# Mutating a minibinder against GTP cyclohydrolase

The target is a bacterial GTP cyclohydrolase.

Target sequence: MFIIELSYIRPLDEIDFFMKAHLDFLESQYQQNRFIASGRKVPRNGGIILARADSRETIEQIVALDPFVKNKVAQATIIEFNPTMTLPGFDNLKEPACR

Starting binder sequence: SVEESREALERFFDAFEELTRSFFDDFPGKIRKIREARQAGNERAAEYWTMRLRMAVDEFEFYLDAFEKYGQRLLRELERAERGEPN

Folding the sequences together gives this model.
Amino acid sequence: MFIIELSYIRPLDEIDFFMKAHLDFLESQYQQNRFIASGRKVPRNGGIILARADSRETIEQIVALDPFVKNKVAQATIIEFNPTMTLPGFDNLKEPACR
Amino acid sequence: SVEESREALERFFDAFEELTRSFFDDFPGKIRKIREARQAGNERAAEYWTMRLRMAVDEFEFYLDAFEKYGQRLLRELERAERGEPN
């Protein structure tokens, strides 16, 4: 499982200009069941996306399609982790259970 | 430089044309969904699509504000470059 951190590197007027395109990109990935959750960081200097993919390389390719990354208004940091504990009803986020 | 500033403006207006067109591609579809839901008596679907249309209008207004701010900044940069920079 992956955490994608987007860090804004341009003024907010440029972020806001590309916002609709970015939100459309997110919606496309939600519809493909690749993105699980996303939100704005506090303070507003970027965003976080929780995602699933077959590999890190797949996530890197997907992130390159993000209009924020394509237009160089944000940089992405990708963190991979194994979810070993979840709330009840979220067990589908886990691979094999760990203790 | 003047050339870099002109190129930035050209890319900005190319992106503006493309992005603005994408906002308008879906508006008639949302209006049709509201109409169909009301004709079928599906109040929950009519409320849902009305909310989706409101969100799309709000997004467009937000986008136009960003266009103004970003475009005005690029125009000021070009005007400074064309007047000549201080040594």

All structures and outcomes here are computed predictions, and none has been tested by experiment.

## Arg11 to Lys

The starting binder is our first template, the design against which a mutant is compared. Its Arg11, on helix 1, makes no lasting contact with the target. Changing it to Lys is predicted to make the binder far more potent at binding.

Lys11 finds no steady partner either, and both side chains are positive, so the contacts do not explain the gain. This mutant becomes the template.

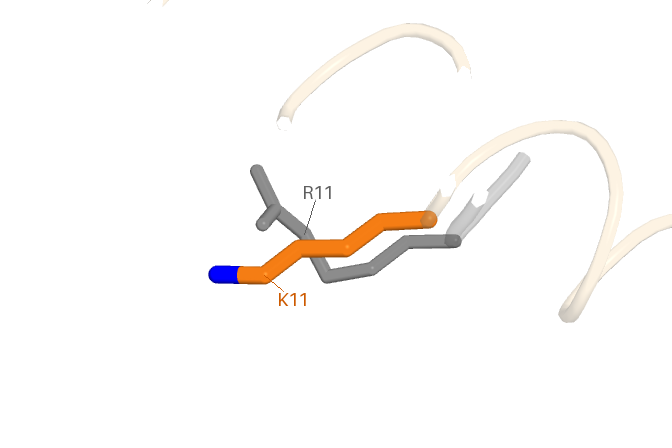
Binder Arg11 to Lys, with the old side chain gray and the new one orange; target residues, blue in other close-ups, are too distant to appear. Only one of the repeated predictions is pictured each time, with dashes for its possible hydrogen bonds; some don't hold up in repeat predictions, and the text doesn't count them.

## Arg73 to Tyr

Binder Arg73, on helix 2, forms salt bridges with target Asp13 and Glu14 and rests against target Pro11 and Glu14. It also lies near the like charge of target Arg10. Tyr at this position strongly disfavors predicted binding.

The mutant cannot be placed reliably on the target, so its contacts are unknown. A likely cause is that a neutral ring cannot replace the charge pairing with the two acids. The template keeps Arg73.

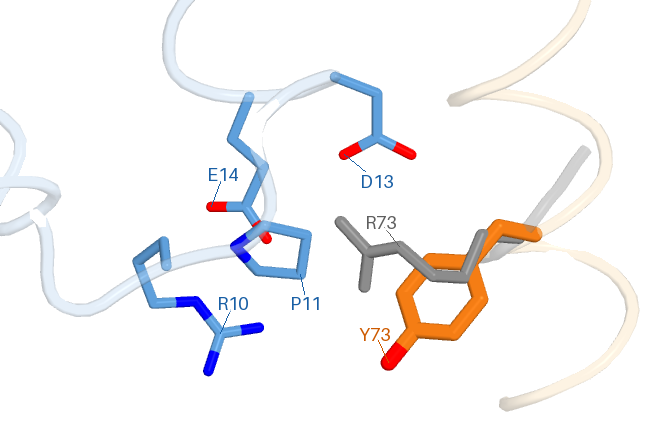
Binder Arg73 to Tyr, superimposed on the template's pose beside target Arg10, Pro11, Asp13 and Glu14.

## Leu19 to Lys

On helix 1, binder Leu19 lies against the rings of target Phe17 and Phe18. In the prediction, Lys here renders the binder much less sticky toward the target.

Again, no trustworthy bound arrangement emerges. A positive charge may be poorly accommodated beside these rings, particularly with target Lys20 nearby. Leu19 stays.

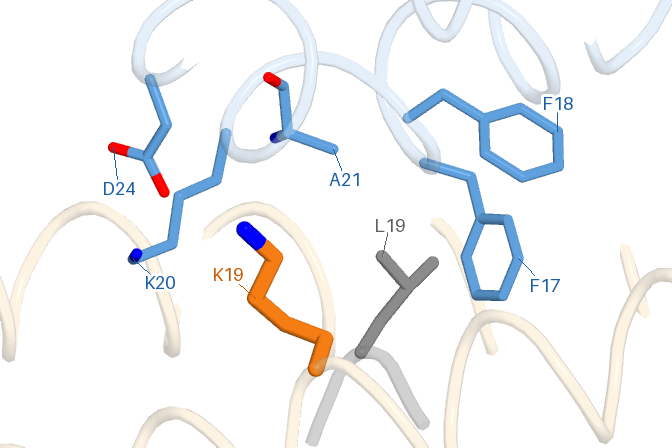
Binder Leu19 to Lys, overlaid on the template's pose with target Phe17, Phe18, Lys20, Ala21 and Asp24.

## Ala15 to Asp

Binder Ala15, one turn earlier on helix 1, touches target Phe17. The computed effect of Ala15 to Asp on binding is favorable.

Asp15 reaches both Phe17 and Phe18 of the target. Elsewhere, hydrogen bonds appear from binder Lys11 to target Asn71 and from binder Ser22 to target Asp24, while binder Tyr70 loses its contact with target Asp13. The longer side chain may help by covering more of the aromatic patch and subtly reseating the helix. Asp15 is carried forward.

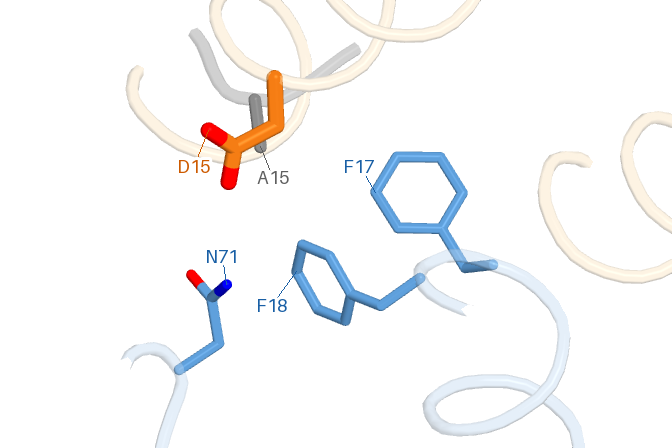
Binder Ala15 to Asp, with target Phe17, Phe18 and Asn71.

## Glu59 to Leu

In the template, Glu59 on binder helix 2 only grazes target Met19. The Leu mutant shows a gain in predicted affinity.

Leu59 settles against target Met19, Lys20 and Leu23. Met and Leu are nonpolar, as is the stem of a lysine, so this surface probably suits a hydrocarbon better than a carboxylate that prefers water. Leu59 joins the template.

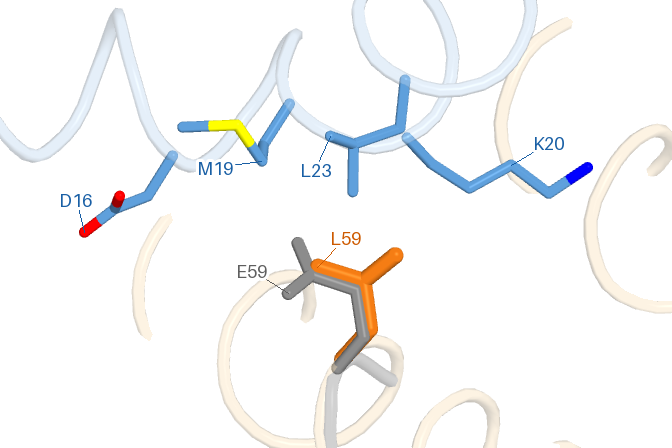
Binder Glu59 to Leu, near target Asp16, Met19, Lys20 and Leu23.

## Arg52 to Lys

Binder Arg52, on helix 2, has no persistent partner on the target. With Lys in its place, the binder is expected to be about as potent at binding as the template.

Lys52 likewise makes no steady contact, and an exchange that preserves charge outside the contact surface presumably changes little. Arg52 is retained.

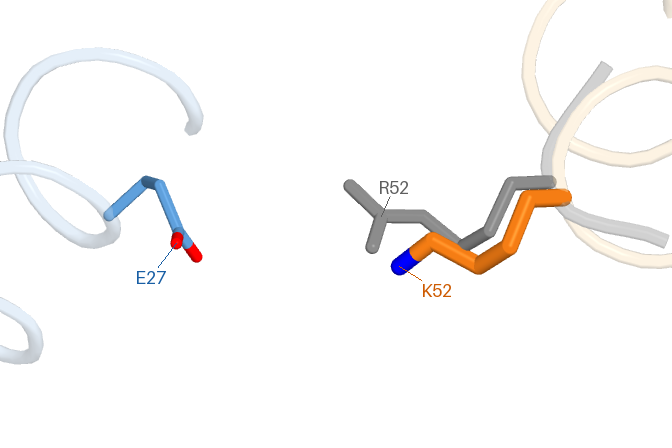
Binder Arg52 to Lys, with target Glu27.

## Lys69 to Arg and Tyr70 to Arg

Two neighbors on binder helix 2 both become Arg: Lys69, which leans on target Asp13, and Tyr70, which lies against target Glu14 and Phe17. Together these mutations strongly disfavor binding in the prediction.

Arg69 only brushes target Asp13 and Asp16. Arg70 contacts target Glu14, Phe17 and Phe18 and makes a backbone hydrogen bond with target Asp13. Binder Phe62 gains contact with target Asp16, while binder Ala66 loses target Asp13. Added contacts, then, need not mean a better design. Trading an aromatic ring for a charge beside the phenylalanines may be costly, but neither mutation is tested alone. Both are dropped.

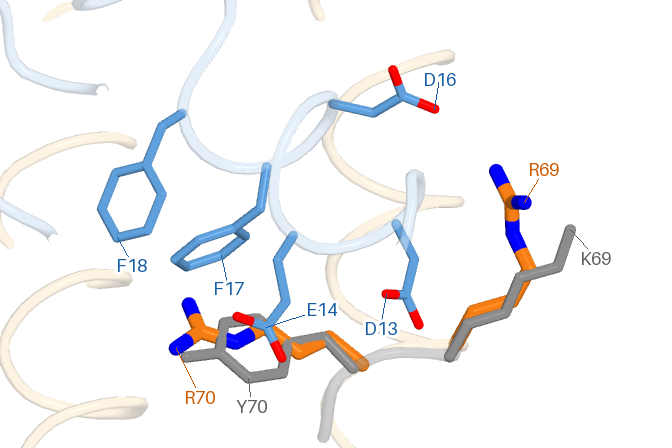
Binder Lys69 to Arg and Tyr70 to Arg, with target Asp13, Glu14, Asp16, Phe17 and Phe18.

## Phe62 to Thr and Phe67 to Ser

On helix 2 of the template, Phe62 has no stable target contact, while Phe67 touches target Phe17. Replacing them with Thr and Ser, respectively, renders the modelled binder stickier toward the target.

Thr62 now sits against target Asp16, and Ser67 still reaches target Phe17. Smaller side chains may let the helix fit more comfortably, though we cannot assign the benefit to either one. Both mutations enter the template.

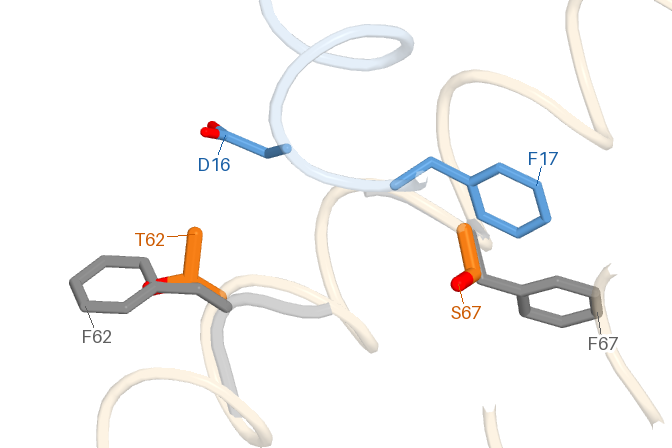
Binder Phe62 to Thr and Phe67 to Ser, beside target Asp16 and Phe17.

## Asp26 to Ser

Binder Asp26, on helix 1, forms a salt bridge with target Lys20 but is also close to the negative target Asp24. The predicted effect of changing it to Ser is roughly neutral.

Ser26 makes only glancing contact with target Lys20. An attraction and a repulsion disappear together, and the two changes may cancel. The template keeps Asp26.

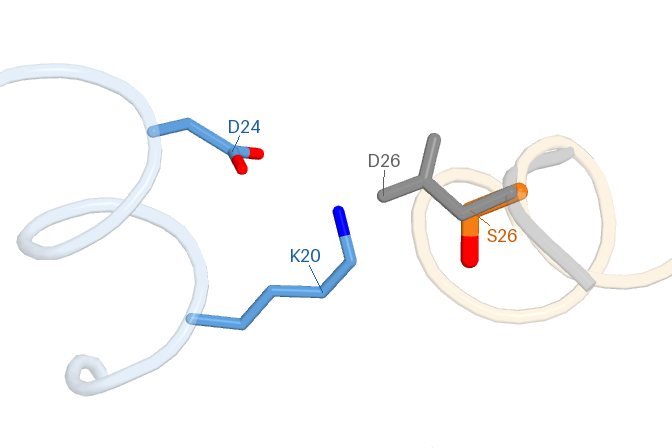
Binder Asp26 to Ser, with target Lys20 and Asp24.

## Leu19 to Glu

We return to binder Leu19, still resting on target Phe17 and Phe18. The Glu mutant comes out about level with the template in predicted affinity.

Glu19 only skims target Phe17, Phe18, Lys20 and Ala21, but binder Ser22 gains packing and a backbone hydrogen bond with target Lys20, which may compensate. Since Glu is tolerated where Lys is not, the sign of the charge may matter more than the loss of Leu, although the two mutants come from different templates. Leu19 remains.

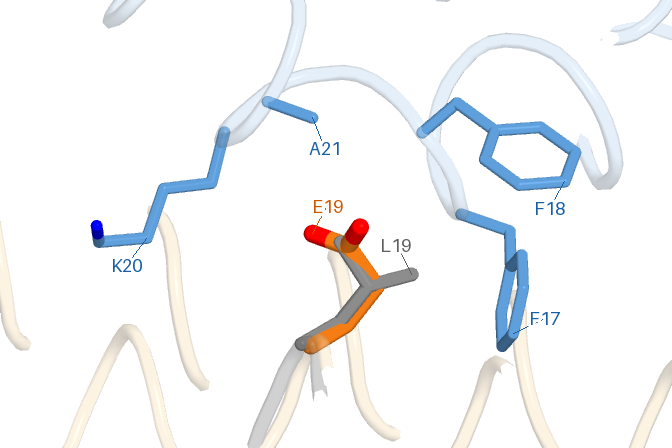
Binder Leu19 to Glu, near target Phe17, Phe18, Lys20 and Ala21.

## Asp15 to Asn

Binder Asp15 contacts target Phe17 and Phe18, and Asn offers a similar shape without the charge. The mutation is predicted to leave the binder about equally potent at binding.

Asn15 keeps both ring contacts, while the hydrogen bond from binder Lys11 to target Asn71 disappears. This suggests that size matters more than charge at position 15, and that the hydrogen bond contributes little. Asp15 stays.

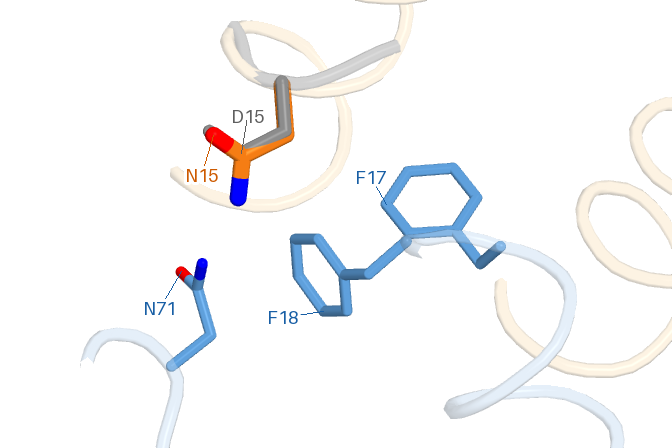
Binder Asp15 to Asn, with target Phe17, Phe18 and Asn71.

## Lys11 to His and Phe12 to Ile

On binder helix 1, Lys11 hydrogen bonds to target Asn71, and Phe12 lies against target Phe17. Changing them to His and Ile, respectively, disfavors modelled binding.

His11 has no steady partner, whereas Ile12 still touches target Phe17. The previous mutant loses the same hydrogen bond without evident cost, so that loss alone is a weak explanation. Ile may fit the ring less well, or Lys may help in a way the contacts do not reveal; the pair cannot separate these possibilities. Neither mutation is kept.

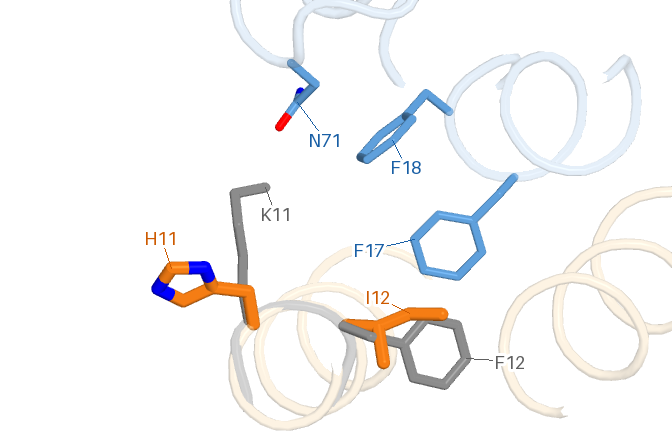
Binder Lys11 to His and Phe12 to Ile, with target Phe17, Phe18 and Asn71.

## Ser22 to Asp

In the current template, Ser22 on helix 1 hydrogen bonds to target Lys20. Asp here is predicted to make the binder neither noticeably more nor less sticky.

Asp22 scarcely reaches target Lys20, and no salt bridge forms despite their opposite charges. The serine's hydrogen bond appears to be dispensable. The template is unchanged.

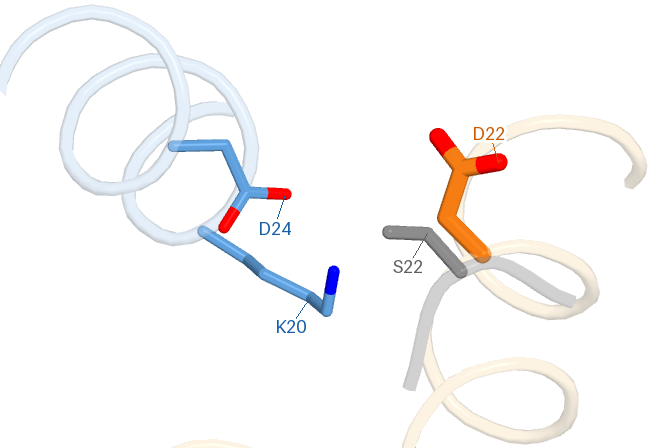
Binder Ser22 to Asp, beside target Lys20 and Asp24.

## Ser22 to Arg

The same binder serine, with its hydrogen bond to target Lys20, now becomes a long, positive Arg. The computed effect on binding is essentially neutral.

Arg22 lies along target Lys20 and Ala21 and forms a salt bridge with target Asp24, and binder Leu19 gains contact with target Ala21. The cost of ordering a flexible side chain and stripping away its water may offset these additions. Ser22 is retained.

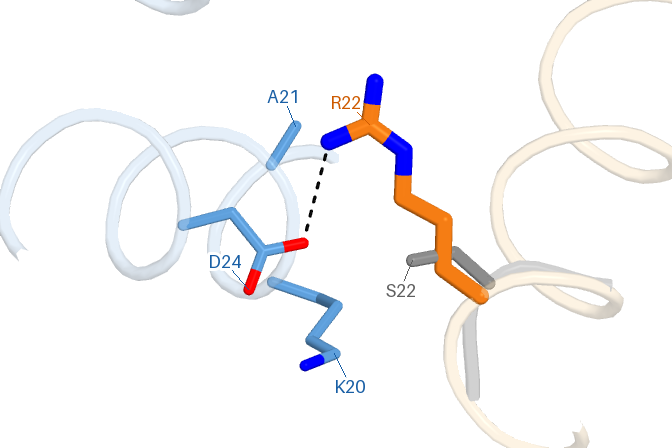
Binder Ser22 to Arg, with target Lys20, Ala21 and Asp24.

## Phe16 to Ala

Binder Phe16, on helix 1, is among the residues surrounding target Phe17. Trimming it to Ala gives approximate parity in predicted affinity.

Ala16 still touches target Phe17, which suggests that the part of the side chain nearest the backbone supplies enough contact. The template keeps Phe16.

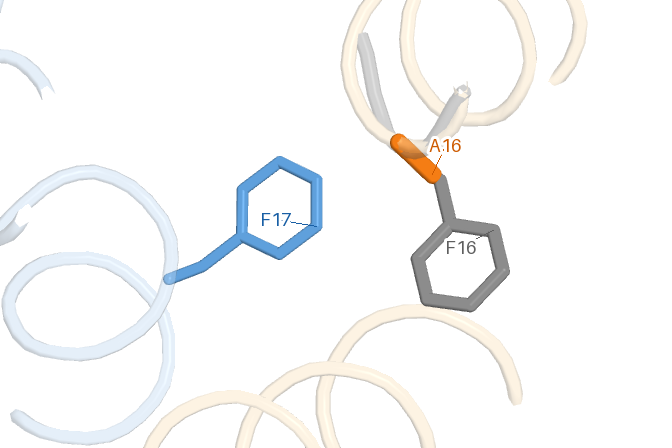
Binder Phe16 to Ala, beside target Phe17.

## Arg73 to Lys

Binder Arg73 still pairs with target Asp13 and Glu14, touches target Pro11 and sits near target Arg10. With Lys instead, the binder is expected to be similarly potent at binding.

Lys73 keeps the salt bridge to target Glu14 and remains near target Arg10, but gives up the other contacts. Set beside the Tyr mutant, this suggests that positive charge is the main requirement here. Arg73 stays.

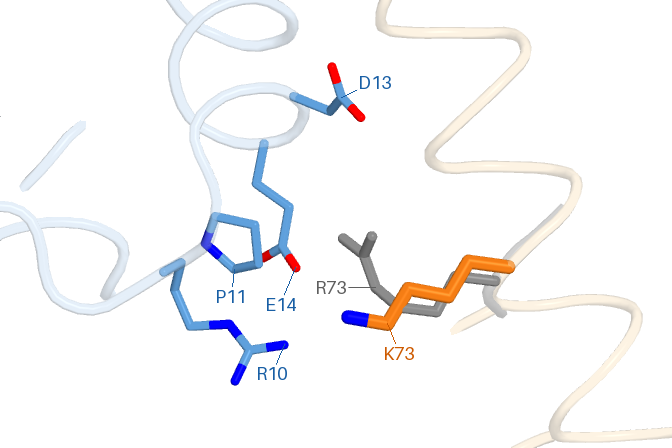
Binder Arg73 to Lys, with target Arg10, Pro11, Asp13 and Glu14.

## Tyr63 to Ile

Binder Tyr63, on helix 2, presses against target Phe17. Ile at this position heavily disfavors predicted binding.

Ile63 contacts target Lys20 instead, and binder Leu19 loses its contact with target Phe18. The shorter, branched side chain probably cannot fill the space beside target Phe17, and the disturbance seems to extend to the other helix. Tyr63 is retained.

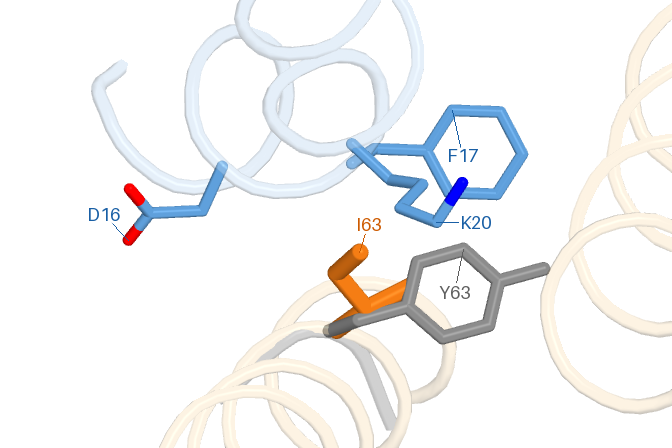
Binder Tyr63 to Ile, with target Asp16, Phe17 and Lys20.

## The final design and what the target wants

The best design carries Arg11 to Lys, Ala15 to Asp, Glu59 to Leu, Phe62 to Thr and Phe67 to Ser. It is predicted to bind far better than the starting binder, and its interface is modelled with confidence.

Final binder sequence: SVEESREALEKFFDDFEELTRSFFDDFPGKIRKIREARQAGNERAAEYWTMRLRMAVDLFETYLDASEKYGQRLLRELERAERGEPN

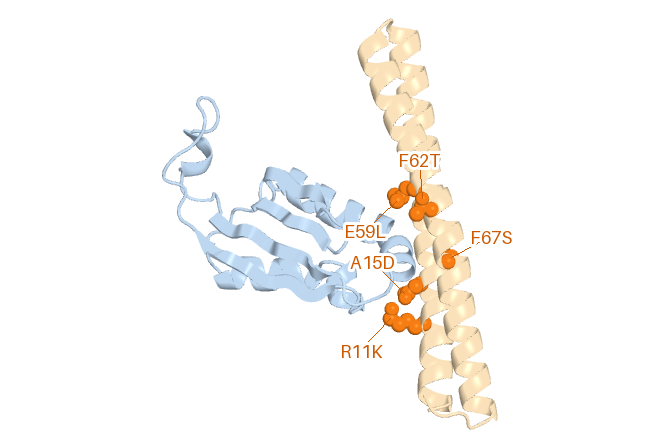
The final complex, with the target pale blue, the binder pale orange and the side chains that differ from the start shown as orange spheres.

The predictions favor a binder that surrounds target Phe17, using positions 12, 15, 16 and 19 on helix 1 and 63, 66, 67 and 70 on helix 2. Within this group, the case for a large ring is clearest at Tyr63. Binder Phe12 and Tyr70 also seem worth keeping, though that evidence comes from double mutants, while positions 16 and 67 accept small residues. Asp or Asn at binder position 15 extends the contact to target Phe18.

Around this center, the predictions favor a nonpolar Leu at binder position 59, facing target Met19, Lys20 and Leu23, and a positive Arg or Lys at 73, facing target Glu14. They also prefer Lys to Arg at binder position 11, for unclear reasons, and the small polar pair Thr62 and Ser67 to two phenylalanines. The polar contacts at binder positions 22 and 26 can change with little predicted effect.

The binder mutations that the predictions warn against are Tyr63 to Ile, Arg73 to Tyr and Leu19 to Lys, along with paired arginines at 69 and 70 and, less severely, His11 combined with Ile12.